A surface crowded with arginines poses a chemical problem for a binder, which must bury nonpolar groups while leaving each positive charge paired or in water. The target here, a periplasmic heavy metal sensor from Geothrix, presented such a site, with leucine, isoleucine and phenylalanine side chains set among arginines along its helices. All structures were computed models of the target with its binder, and all binding outcomes were predictions drawn from them, not measurements.

Target sequence: MYFRAALILLLSALSLTAQGRLRQDRPRREATERPGAFRRERIAVRLHEIRSRRLQDTLGLSGEKANAIADRWSLFDEDSFARRHQMVQLRQQMNATLVGPGTEEEKNRKVQPVIDQLAVLRQQQEGARKRFEEDIRGSLTPAQQGRFILLVEEFQRSLQEAILERRQDR

The starting design was a three-helix minibinder of 69 residues: SKSDAEELVDMLVEAAKDFVAFAQDVVEEYADSPPSDLRAALQNLYSEYDSWIRATPPGDTLAEVMALP

Predicted complex (target, then binder):
């Protein structure tokens, strides 16, 4: 939502520039600087801290064990992040094929392997999730496992509520 | 003080603002280029934003709630 609105605004600004405004000499940003990379790293650090604290407070874990579980959770997140990035690239490839030139038969041939790869990635994500859950389960008692499940569900609900509340405040 | 969930959402919103700022830089960098080159650069940036937001916890939830029709 916000990025699409921002894209429309930037295209409008380009139209004003194309109307003959003089180009100003400005320093260019470094080509390797990625938007959001710095903030994503900060979010990952903060999330690790929150998880470790809540594991100690809610499950009664030692700081060392809570940090170990939070570390494992961060590894699962990074693996999931890499896989989702690959899936986005495949969806972009599929869209480019479908809106581009060619017969429907050519598009079918080109898109089928992309569909198959997306299905493989989806199955890999499910397997990774199951392995993560098994690893956590193996380090916790049944009562702690139950508290962990409820903690995760409560936090996810809190995130959804916070997002929805921001939308309603508009 | 803010809850943990509210803090993470605020951090994600600030990251989205970074993508907007970077898109402004792309527009300025491509000001003298053909319009098709600018469009391709902005499409690539949007693809990276979409990839980033969907892959960043809790970005999956944010992407679904903020998803465009």
């Amino acid at each position: 939502m916000y990025f699409r609105a921002a894209l429309i605004l930037l295209l409008s600004a380009l139209s004003l520039t194309a109307q003959g405004r003089l180009r100003q000499d400005r320093p260019r940003r470094e080509a390797t600087e990625r938007p959001g990379a710095f903030r994503r790293e900060r979010i990952a650090v903060r999330l690790h801290e929150i998880r470790s604290r809540r594991l100690q407070d809610t499950l009664g874990l030692s700081g060392e064990k809570a940090n170990a579980i939070a570390d494992r959770w961060s590894l699962f997140d990074e693996d999931s992040f890499a896989r989702r990035h690959q899936m986005v690239q495949l969806r972009q490839q599929m869209n480019a094929t479908l809106v581009g030139p060619g017969t429907e038969e050519e598009k079918n041939r080109k898109v089928q392997p992309v569909i198959d790869q997306l299905a493989v990635l989806r199955q890999q994500q499910e397997g990774a999730r199951k392995r993560f859950e098994e690893d956590i389960r193996g380090s916790l008692t049944p009562a702690q496992q139950g508290r962990f499940i409820l903690l995760v569900e409560e936090f996810q609900r809190s995130l959804q509520e916070a997002i929805l509340e921001r939308r309603q405040d508009r | 003080s803010k809850s943990d969930a509210e803090e993470l959402v605020d951090m994600l919103v600030e990251a989205a603002k970074d993508f907007v700022a970077f898109a402004q830089d792309v527009v300025e960098e491509y000001a003298d280029s053909p319009p098709s080159d600018l469009r391709a650069a902005l499409q690539n940036l949007y693809s990276e934003y979409d990839s980033w937001i969907r892959a960043t916890p809790p970005g999956d939830t944010l992407a679904e709630v903020m998803a465009l029709p």

Each design made one edit to the parent sequence, meaning the best sequence up to that point, and was compared with it.

## Design 1: E64Q

E64Q removed the charge of binder Glu64, a helix 3 residue with no persistent target contact. With this edit present, the binder's hold was predicted to tighten, and E64Q was carried forward. Gln64 also lacked a steady partner, but the binder shifted, bringing its Pro57 against target Leu47 and its Thr61 against target Leu159, with a hydrogen bond from Thr61 to target Gln156. The benefit may therefore have been indirect.

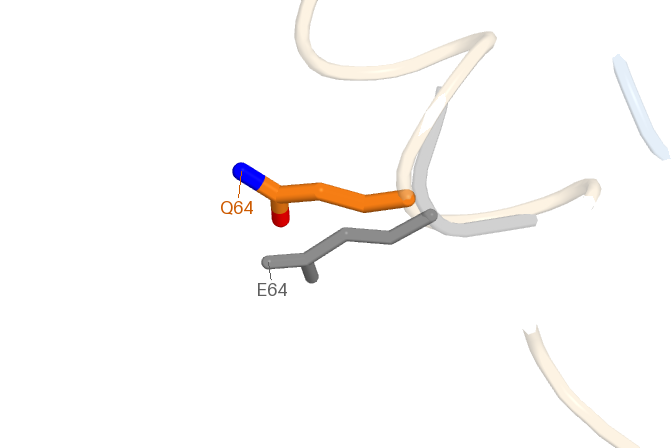
Close-up of E64Q, with the old side chain gray and the new one orange; target residues, blue in the close-ups, were too distant to draw here. Here and below, any dashes link polar atoms that lie close in one sampled model; the description keeps to bonds found in a majority of the models.

## Design 2: A55I

A55I enlarged binder Ala55, which rested on target Phe81 from helix 2. Predicted binding strength was lower than for the parent sequence, and Ala55 was kept. Ile55 found no stable contact, and the repositioned binder lost the hydrogen bond from its Thr61 to target Gln156. The branched side chain probably did not fit where a methyl group had.

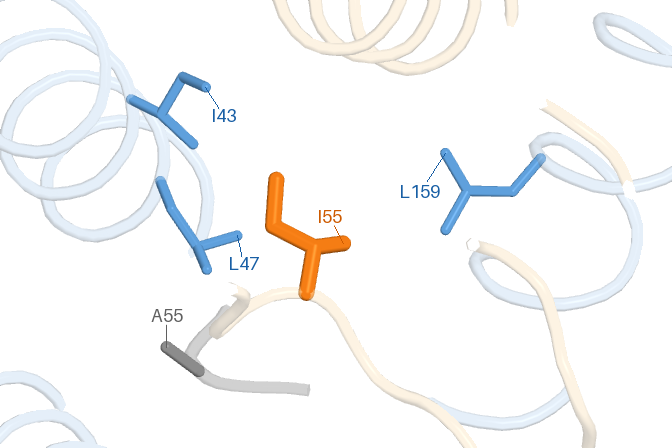
A55I with target Ile43, Leu47 and Leu159, the old binder superimposed on the new pose.

## Design 3: A5Q

A5Q lengthened binder Ala5, which lay against target Ser158 and Leu159 near the start of helix 1. In the modelled complex this was a strongly affinity-reducing change, and it was dropped. The binder could no longer be placed reliably, so new contacts could not be assigned. A long polar side chain may have prevented the two helices from approaching closely.

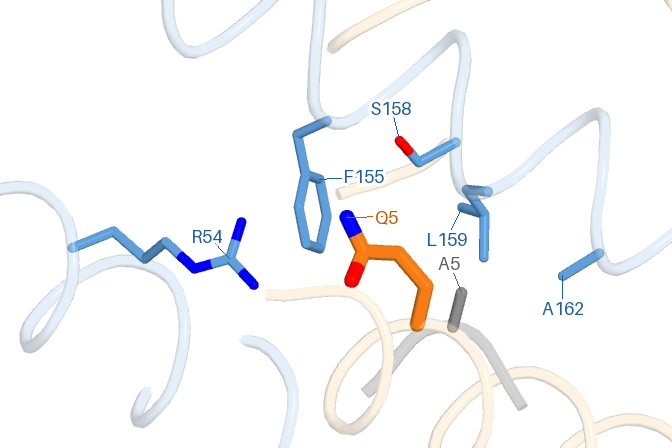
A5Q with target Phe155, Ser158, Leu159 and Ala162.

## Design 4: F19S

F19S removed the ring of binder Phe19, which met target Pro35 from helix 1. The prediction was a far worse binder, and Phe19 stayed. No dependable arrangement of the complex emerged. Aromatic rings stack well against proline, and a small polar serine presumably could not replace that nonpolar surface.

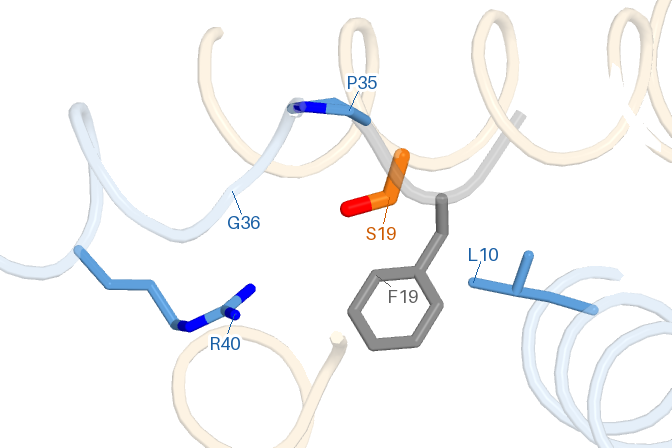
F19S with target Leu10, Pro35, Gly36 and Arg40.

## Design 5: A23W

A23W placed an indole on helix 1, where binder Ala23 had touched target Leu10. With tryptophan present, the hold was expected to loosen, and the edit was not retained. Trp23 made no lasting contact, and the binder moved, separating its Phe19 from target Pro35 and its Val20 from target Ala6 and Leu9. The added bulk apparently disturbed neighbouring contacts without supplying its own.

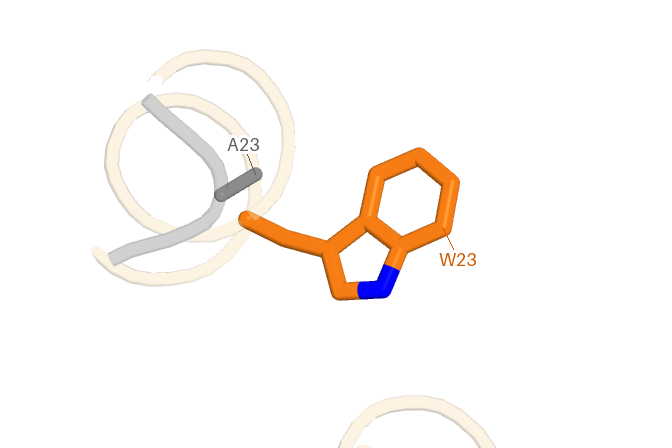
A23W, with the old binder superimposed on the new pose and no target residue near enough to draw.

## Design 6: P57F

P57F altered the loop after helix 2, where binder Pro57 contacted target Leu47 and Asp77. Computed binding strength was higher than for the parent sequence, and the edit was adopted. Phe57 kept Leu47 and exchanged Asp77 for target Leu159, while a shift brought binder Val9 onto target Ile163. A ring spanning two leucines likely suited this hydrophobic patch, although releasing the backbone from proline's constraint could also have contributed.

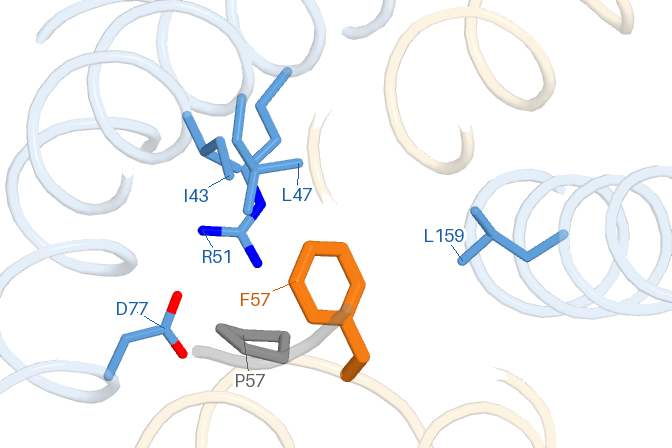
P57F with target Ile43, Leu47, Asp77 and Leu159.

## Design 7: S51T

S51T added a methyl group to binder Ser51, which faced target Phe81, Arg84 and His85 from helix 2. The change was predicted to be roughly affinity-neutral, so Ser51 remained. Thr51 touched the same residues, suggesting that either small hydroxyl side chain fitted and that the methyl offered no net advantage.

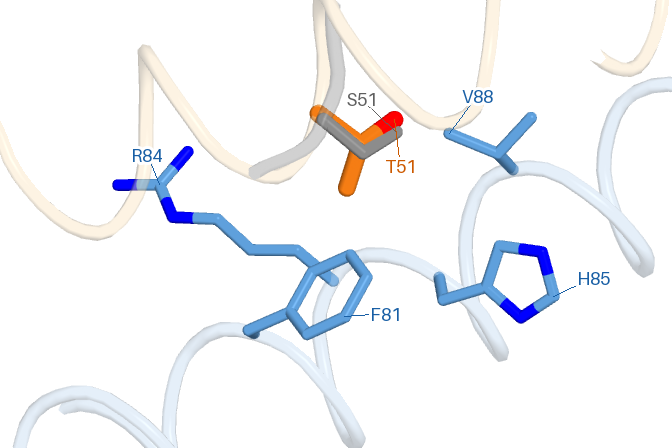
S51T with target Phe81, Arg84, His85 and Val88.

## Design 8: A15Y

A15Y introduced a phenol ring at binder Ala15, which touched target Arg39 from the middle of helix 1. The result was a far better predicted binder, which became the parent sequence. Tyr15 lay against target Arg39, Arg40 and Ile43. In the adjusted pose, binder Asp18 and Asp25 formed salt bridges with target Arg29 and Arg26, respectively. The uncharged ring probably covered arginine and isoleucine surface that alanine could not reach.

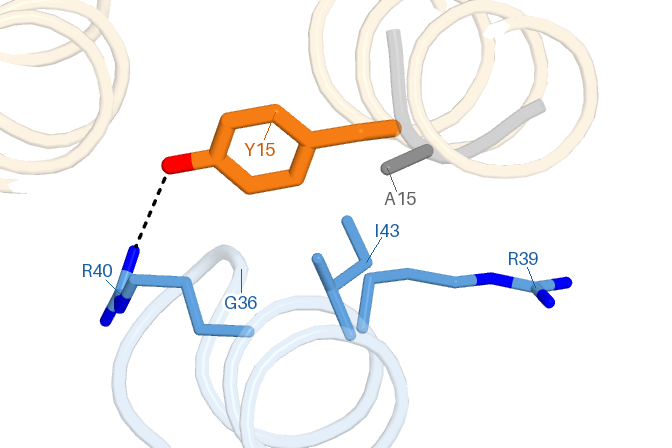
A15Y with target Gly36, Arg39, Arg40 and Ile43.

## Design 9: A21K

A21K put a positive charge on helix 1, where binder Ala21 only grazed target Arg26. With lysine present, the modelled hold stayed about the same, and the edit was not taken forward. Lys21 had no regular partner and could presumably turn toward solvent. The salt bridge from binder Asp18 to target Arg29 disappeared without evident cost.

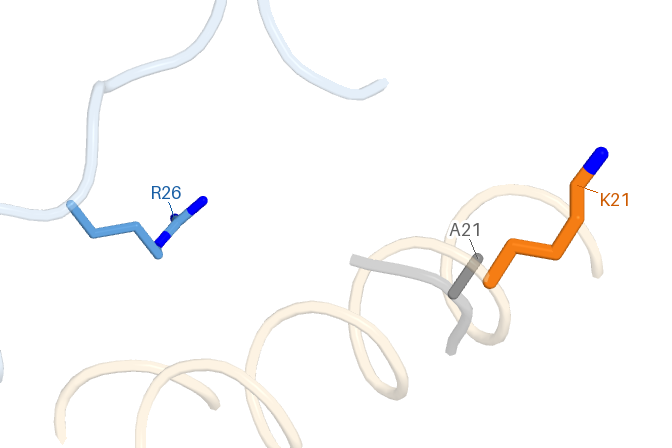
A21K with target Arg26.

## Design 10: R54Q

R54Q neutralized binder Arg54, a helix 2 residue that contacted target Tyr2 and the similarly charged Arg84. Predicted binding strength was about level with the parent sequence, which was left unchanged. Gln54 rested against target Arg4 and Arg84. The repulsion it relieved may have been weak, or its removal offset by other changes.

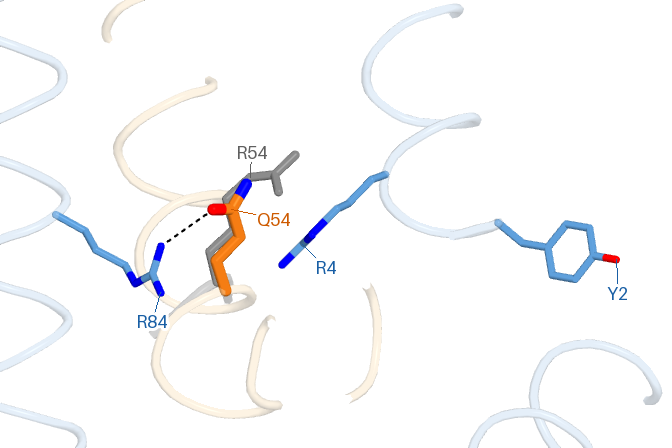
R54Q with target Tyr2, Arg4 and Arg84.

## Design 11: Y15K

Y15K substituted lysine for binder Tyr15, which covered target Arg39, Arg40 and Ile43. For the computed complex this was a sharply affinity-reducing change, and Tyr15 was retained. The model gave no trustworthy placement of the binder. Losing the ring and setting a positive charge beside the arginines probably both contributed.

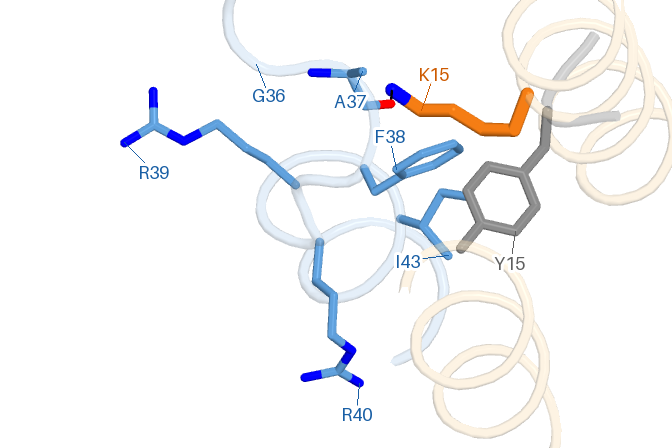
Y15K with target Gly36, Arg39, Arg40 and Ile43.

## Design 12: V20L

V20L extended binder Val20, a helix 1 residue in marginal contact with target Leu22. The prediction was a much worse binder, and the edit was discarded. Leu20 held no consistent contact, and the binder shifted, losing salt bridges to target Arg26 and Arg29 and a hydrogen bond to target His85. The contacts of position 20 itself did not explain so large an effect.

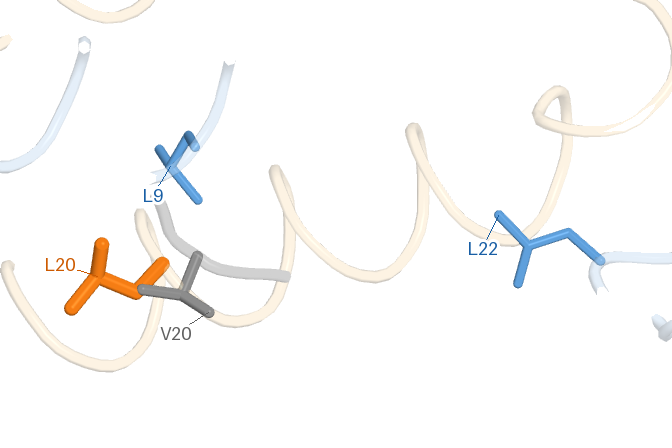
V20L with target Leu9 and Leu22.

## Design 13: Y46A

Y46A truncated binder Tyr46, which leaned on target Ala6 from helix 2. With this edit, the hold was predicted to loosen greatly, so Tyr46 was kept. Ala46 merely brushed target Leu7, and in the altered pose binder Leu42 left target Leu10. The ring may have helped seat the target's N-terminal helix or supported the binder's own fold.

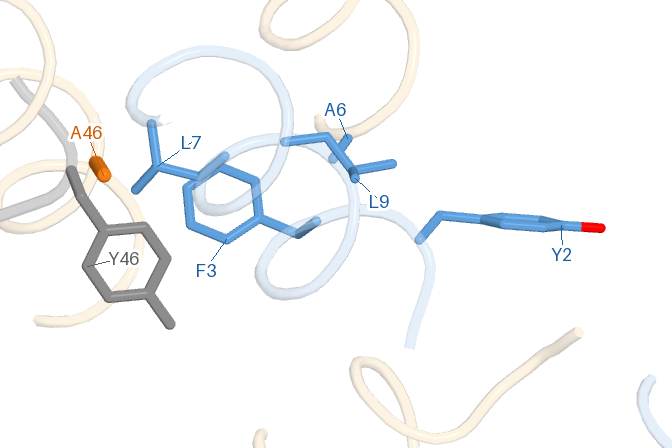
Y46A with target Phe3, Ala6 and Leu7.

## Design 14: P69L

P69L changed the binder's C-terminal Pro69, which had no sustained contact with the target. Modelled binding strength was higher than for the parent sequence, and the edit was carried forward. Leu69 reached target Leu22 with little change elsewhere, so a small added hydrophobic contact was a plausible cause.

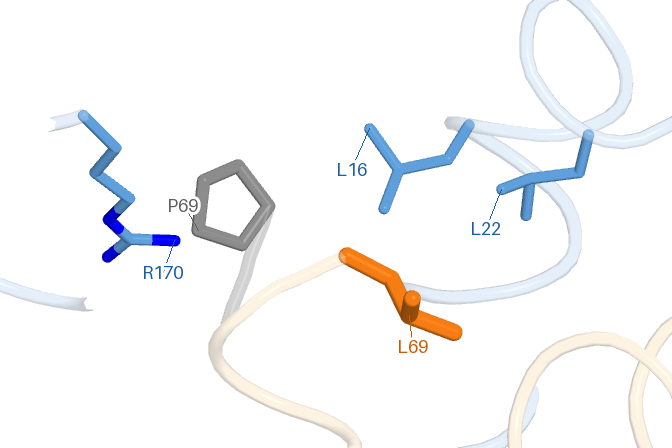
P69L with target Leu16, Leu22 and Arg170.

## Design 15: M11R

M11R placed a charge at binder Met11, which sat among target Arg42, Ile43 and Arg46 from helix 1. This was predicted to be an affinity-reducing change, and Met11 stayed. Arg11 still touched target Ile43 and Arg46, but its charge lay near those of Arg42 and Arg46. Repulsion likely made it less suitable than the neutral methionine.

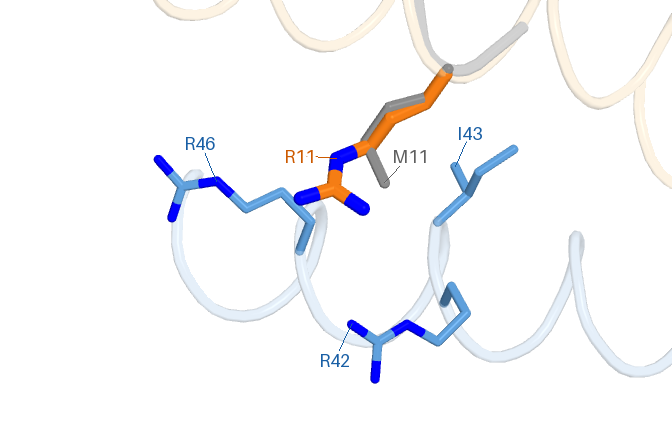
M11R with target Arg42, Ile43 and Arg46.

## Design 16: D60T

D60T replaced binder Asp60, a loop residue with no steady target partner in the parent sequence. The prediction was a better binder, and the edit was adopted. Thr60 formed a hydrogen bond with target Gln160. Elsewhere, binder Tyr15 gained a hydrogen bond to target Arg40, and binder Ser47 replaced Glu48 in bonding to target His85. The new polar contact may have helped anchor the loop.

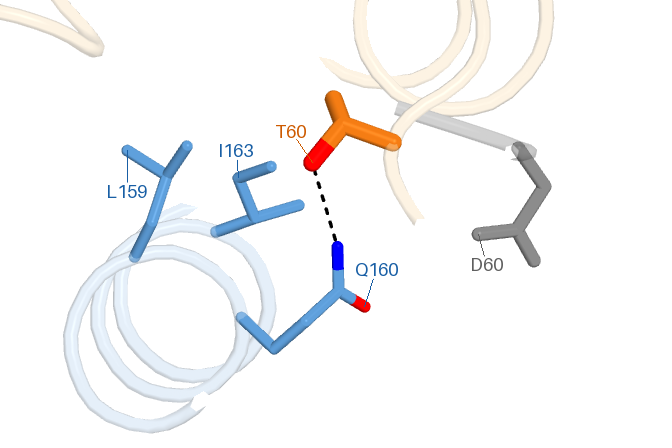
D60T with target Leu159, Gln160 and Ile163.

## Best design and preferences of the site

The best design overall combined A15Y/P57F/D60T/E64Q/P69L. It was predicted to bind far better than the starting design, and its interface was modelled with confidence.

Final sequence: SKSDAEELVDMLVEYAKDFVAFAQDVVEEYADSPPSDLRAALQNLYSEYDSWIRATFPGTTLAQVMALL

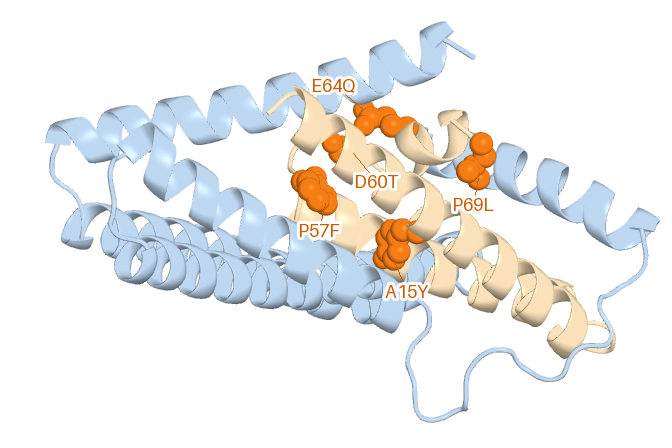
The whole final complex, with the target pale blue, the binder pale orange and the side chains that differ from the start shown as orange spheres.

The predictions favored aromatic side chains at the binder's main contact positions. Tyr15 gave the largest gain and lay across target Gly36, Arg39, Arg40 and Ile43, while binder Phe57 occupied the patch formed by target Ile43, Leu47, Phe155 and Leu159. Binder Phe19 and Tyr46, which finally faced target Leu10 and Ala6, were both costly to shorten. Small residues were preferred at binder positions 5, 23 and 55, and either serine or threonine served at 51.

Around these positions, the favored design paired binder Asp4, Glu7, Asp10 and Glu48 with target arginines, although no edit tested those salt bridges. Neutral polar residues were preferred to acids at binder positions 60 and 64, both of which ended up hydrogen-bonded to target Gln160. Leucine was favored at the binder's C-terminus, though its contact did not persist in the final model.

The predictions argued against enlarging binder Ala5, Val20, Ala23 or Ala55, removing the rings at 15, 19 or 46, and placing positive charge at 11 or 15. Charge mattered little at binder positions 21 and 54, but against the target stretch from Arg39 to Arg46, the models favored large, uncharged side chains at 11 and 15.